Q: The target is the prophage integrase IntS, possibly just one domain of it. Its sequence is: MALSDTAIRNAKPQTKQYKLFDGGGLFLIVRPTGAKLWRLKYRFGGKELQLSIGTYPETTLKEARERREDARRTMDAGADPSVERKKVAAAAVLAAGSTFSVIAEE

The starting design, a 74-residue minibinder, is: SPASRVVLSPEVLAALRAARGDPAKVEKVLEKYVLGFLDEARRERGLSRFDRLAKKNGRITEEDFREVVAVALQ

Where do they meet?

A: Mainly on the target's strands, around R31, A35, L37, R39 and S52, and on loops carrying T33, T55, Y56 and E58. The binder faces them with its second and third helices. All structures and binding effects here come from computation, not measurement.

Q: The running best begins as the starting design. What do the binder mutations E27W and E40K do in the first round?

A: E27 forms a salt bridge with target R31, hydrogen bonds to T33 and lies against A35. E40 pairs with target R39. The variant comes out far behind in the prediction, with no reliable placement. Both arginines lose an acidic partner and R39 is offered a like charge, a plausible cause, though the mutations can't be separated.

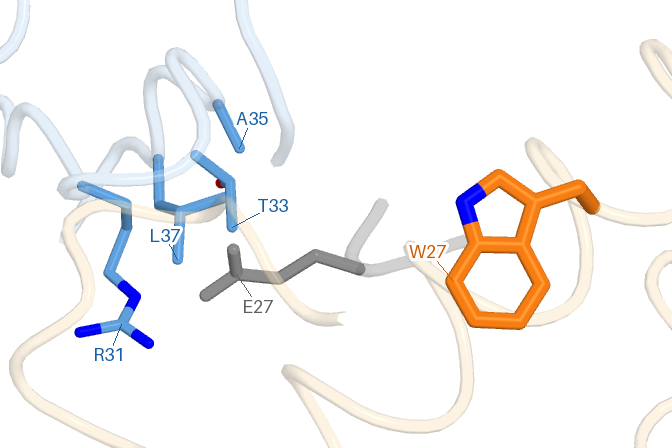
E27W overlaid on the earlier pose near target R31, T33, A35 and L37, with the old side chain gray, the new one orange and target residues blue. Throughout, dashed lines are the polar contacts of just the one model drawn; the discussion ignores those that don't recur across predictions.

Q: What about V7M with E27H?

A: V7, in a binder loop, makes a backbone-to-backbone hydrogen bond with target S101, while E27 pairs with R31. This ranks far worse, and the binding mode is uncertain. Methionine retains the backbone groups, so suspicion falls on histidine's lack of negative charge.

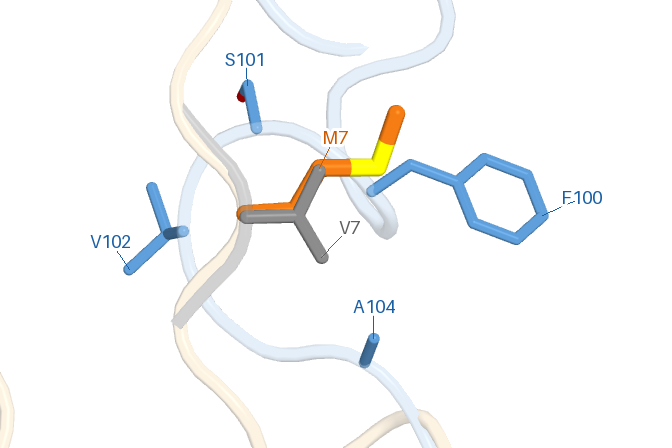
V7M overlaid on the earlier pose beside target F100, S101, V102 and A104.

Q: And E40L alone, replacing the acid that pairs with target R39?

A: The modelled interaction gets much weaker, and no dependable complex emerges. Leucine is similar in size but can't form a salt bridge, which suggests the charge matters here.

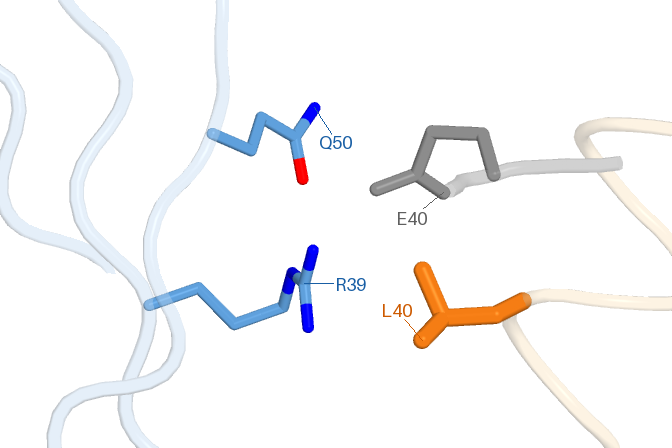
E40L overlaid on the earlier pose near target R39 and Q50.

Q: What happens with E27L and E31Q?

A: E27 is target R31's partner. The binder's E31 bridges to target R39, hydrogen bonds to S52 and rests against L37 and T55. The pair ranks far worse, without a trustworthy pose. Glutamine can still hydrogen bond, but both charges are gone, and that is the likely cost.

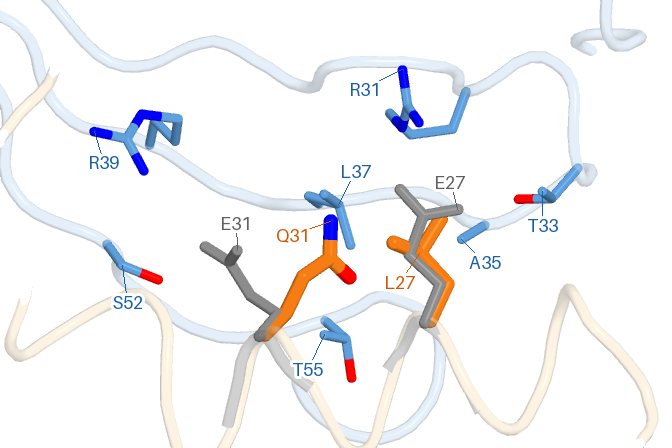
E31Q and E27L overlaid on the earlier pose among target R31, T33, A35, L37, R39, S52 and T55.

Q: The next round combines E27Q, F37Y and R43K. What do those positions touch?

A: E27 meets target R31, T33 and A35, F37 leans on target A89, and R43 lies against target R39 despite their like charges. The prediction puts this far behind and can't place it with confidence. All three swaps are conservative, but E27Q removes a charge, making it a reasonable suspect.

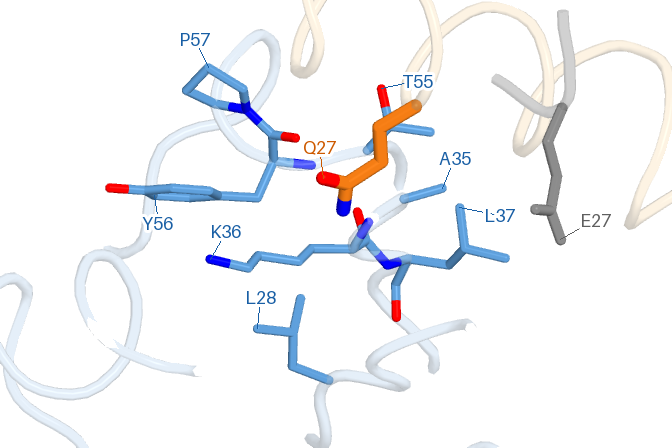
E27Q overlaid on the earlier pose, with target A35, K36, L37, T55 and Y56 among the residues drawn.

Q: How do V7F and E27I fare, at the backbone link to target S101 and the salt bridge to target R31?

A: They rank far worse, with no settled arrangement. Isoleucine offers neither R31 nor T33 a polar partner, which may be enough. The phenylalanine's own effect is unknown.

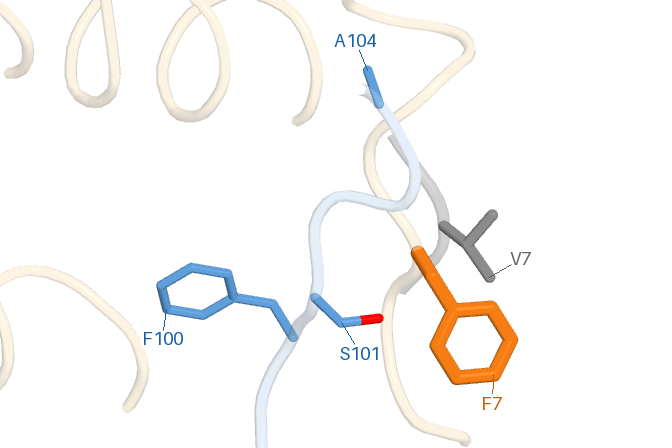
V7F beside target F100, S101 and A104.

Q: What about A24V with A54V?

A: A24, on the binder's second helix, touches target T33, while A54, on the third, has no consistent contact. The variant comes out ahead in the prediction and becomes the running best. V24 reaches target A35 as well as T33, and V54 grazes T33. The binder repositions, and its K28 loses contact with A35. Larger side chains may fill the space around T33 better, but neither mutation can take the credit alone.

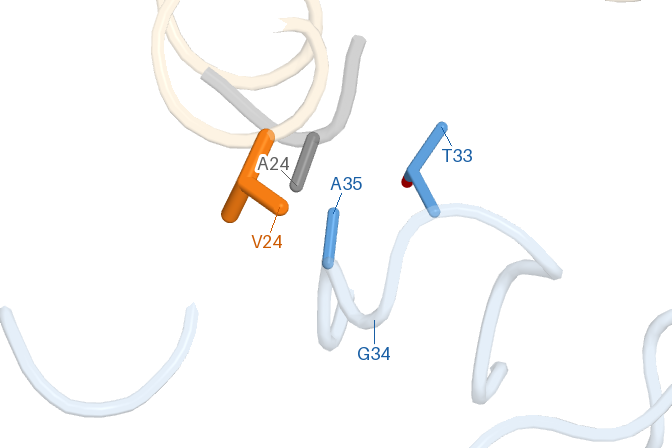
A24V next to target T33, G34 and A35.

Q: With both valines carried forward, what does L47E do to the leucine resting against target R31?

A: The modelled interaction becomes far weaker, and the pose is unreliable. An acid beside an arginine sounds attractive, but binder E27 and D51 already pair with R31. Another might crowd negative charge together while giving up leucine's packing.

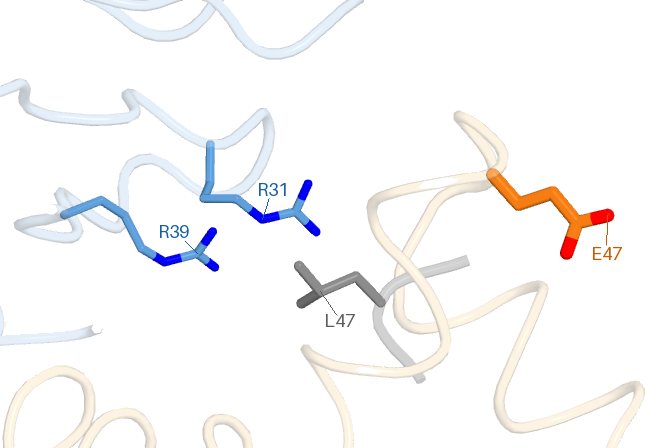
L47E overlaid on the earlier pose near target R31 and R39.

Q: And V6A with R43A?

A: V6 has no lasting target contact, and R43 lies along target R39. This ranks worse. The binder moves, with A6 brushing target V102, I103 and A104, and A43 only skimming R39. Removing a like charge brings no net gain in this pair, perhaps because arginine's long chain supplies useful packing.

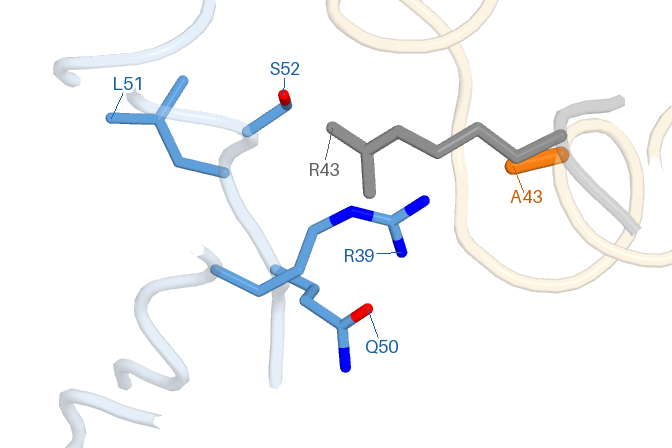
R43A near target R39, Q50, L51 and S52.

Q: What does E27L do by itself, in place of the acid that meets target R31, T33 and A35?

A: It comes out far behind in the prediction. L27 still lies against R31 and A35, but the salt bridge and the hydrogen bond to T33 vanish. In the altered pose, binder K28 gains contact with target E58 but loses its hydrogen bond to the Y56 backbone, and binder E40 touches and hydrogen bonds to target Q50. Packing apparently can't replace glutamate's polar contacts, which fits the earlier changes at 27.

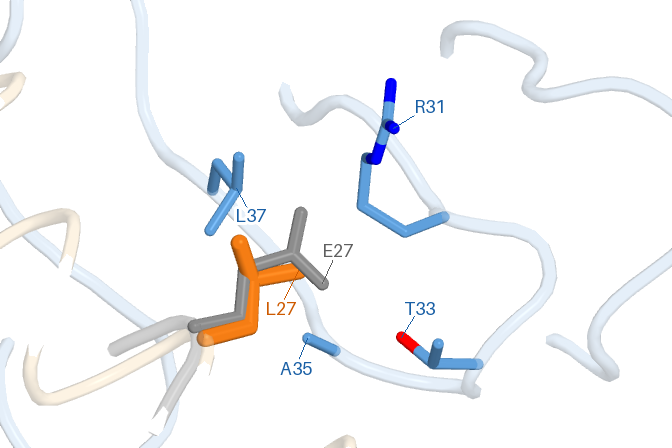
E27L among target R31, T33, A35 and L37.

Q: How about V6T, E27Y and V34M together?

A: V6 has no regular partner, E27 holds target R31 and T33, and V34 just brushes target V102. The variant ranks far worse and has no convincing placement. Tyrosine's missing charge could account for that, leaving the other two mutations unresolved.

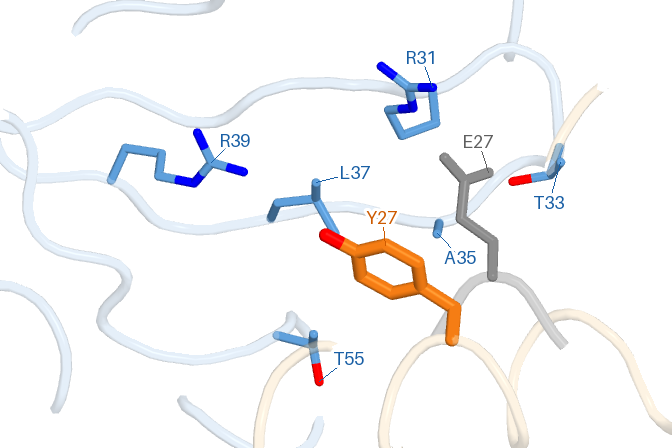
E27Y with target R31, T33, A35, L37, R39 and T55.

Q: What follows from R43N alone, at the position alongside target R39?

A: The modelled interaction gets much weaker, with no firm pose. Lost packing against R39 may contribute. However, the variant with the even shorter alanine suffered less, and the contacts don't explain that difference.

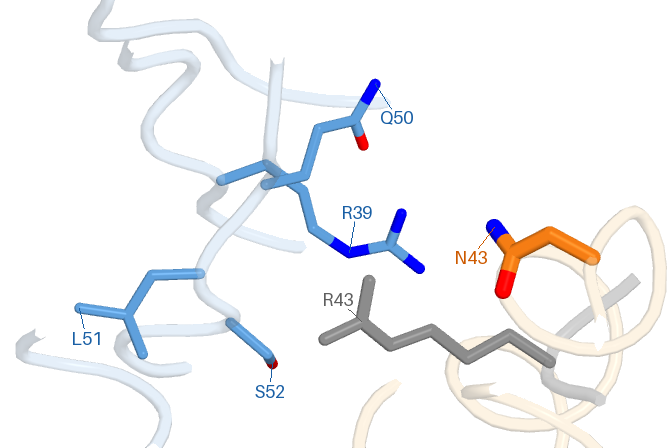
R43N overlaid on the earlier pose near target R39, Q50, L51 and S52.

Q: This round has E27Y, V34K and L47R. What is being replaced?

A: E27 and L47 both meet target R31, and V34 lightly contacts target V102. The combination falls far behind in the prediction, and its position is uncertain. R31 loses an acidic partner and may face a like charge, though the individual effects are unknown.

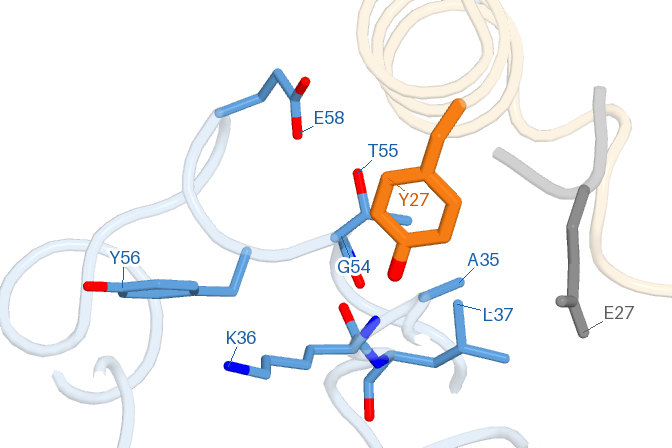
E27Y overlaid on the earlier pose, with target A35, L37, T55, Y56 and E58 among the residues drawn.

Q: What about R42K?

A: R42, on the binder's third helix, has no persistent contact with the target. The variant ranks better and becomes the running best, so K42 joins the valines. The binder sits somewhat differently, but lysine makes no lasting contact either, so the contacts leave this gain unexplained.

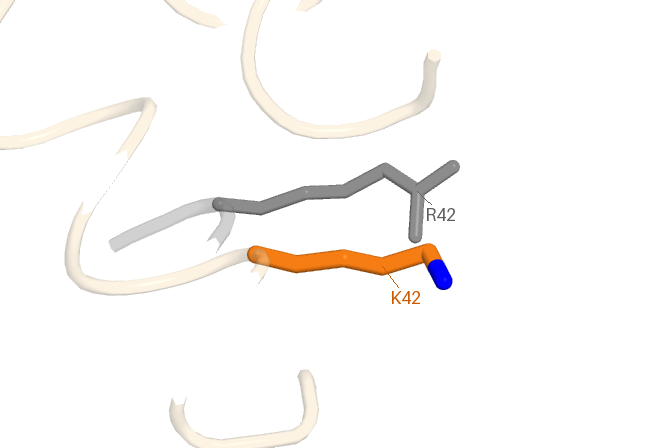
R42K, with no target residue close enough to be drawn.

Q: From there, what do V24R, F37E and L47H do?

A: V24 touches target T33 and A35, F37 now lies against target R85 and A89, and L47 rests on target R31. The modelled interaction gets stronger, and all three enter the running best. R24 adds contact with target G34, E37 only grazes target K86, and H47 stays against R31. As the binder resettles, its P23 comes against T33.

Arginine may cover the T33 region more fully, glutamate may suit the basic stretch around K86, and histidine can pack against arginine without adding negative charge. None of these effects is isolated.

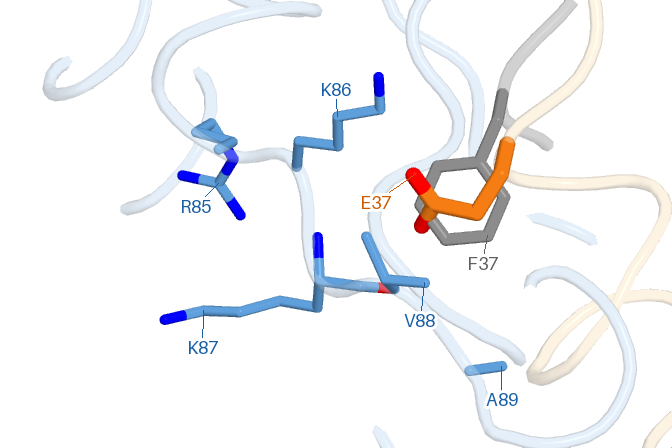
F37E near target R85, K86, K87, V88 and A89.

Q: What does Y33V do?

A: The binder's Y33, on its second helix, has no regular target contact. The variant ranks far worse and can't be placed reliably. Interface contacts don't account for this. The tyrosine may support the binder's own fold, and valine, being branched next to the backbone, is less suited to helices.

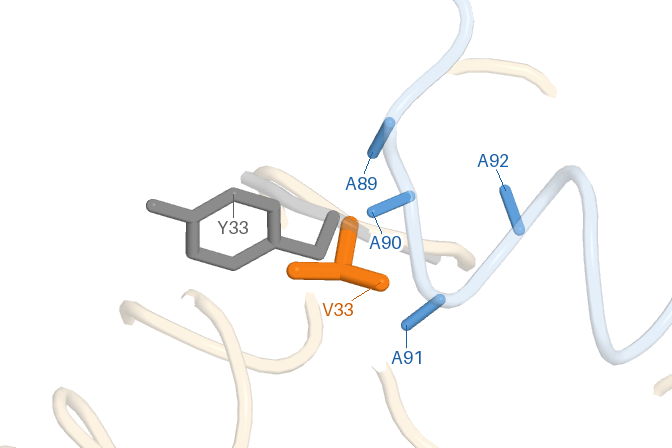
Y33V overlaid on the earlier pose near target A89, A90, A91 and A92.

Q: And Y33I with E37D and H47Q?

A: Y33 has no steady partner, E37 skims target K86, and H47 lies against target R31. In the prediction this comes out far behind, with an uncertain binding mode. Isoleucine branches like valine, so the same structural problem is possible, but the other mutations could contribute.

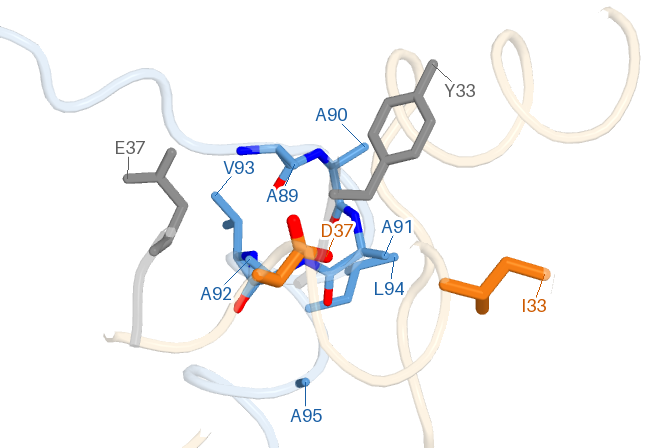
E37D and Y33I overlaid on the earlier pose beside the target stretch from A89 to A95.

Q: Which design is best overall?

A: The one from the V24R, F37E and L47H round. It differs from the start by A24R, F37E, R42K, L47H and A54V, ranks far better, and has a confidently predicted interface. Its sequence is: SPASRVVLSPEVLAALRAARGDPRKVEKVLEKYVLGELDEAKRERGHSRFDRLVKKNGRITEEDFREVVAVALQ

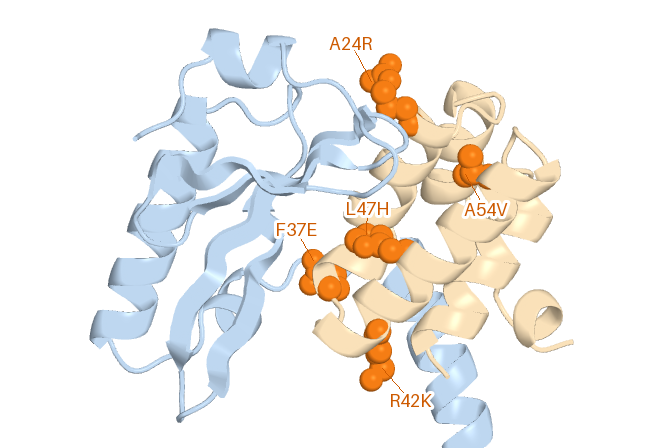
The whole final complex, with the target pale blue, the binder pale orange and side chains that differ from the start as orange spheres.

Q: So what does this target want from a binder?

A: The predictions favor acids facing its arginines: binder E27 and D51 for target R31, and binder E31 and E40 for target R39. Single mutations support E27 and E40, while E31 changes only in combination and D51 is untested. Binder K28, also untested, pairs with target E58 and hydrogen bonds to the Y56 backbone.

Around those charges, the predictions favor packing. Binder P23 meets target T33, and a side chain larger than alanine at 24 covers T33 to A35, though that evidence comes from combined mutations. Leucine or histidine at 47 lies against target R31. Arginine at 43 lies along target R39 and, in the final design, hydrogen bonds to the Q50 backbone.

They disfavor removing the acid at binder position 27 or 40, adding one at 47, shortening R43, or replacing Y33 with a small branched residue, even though it makes no steady contact with the target.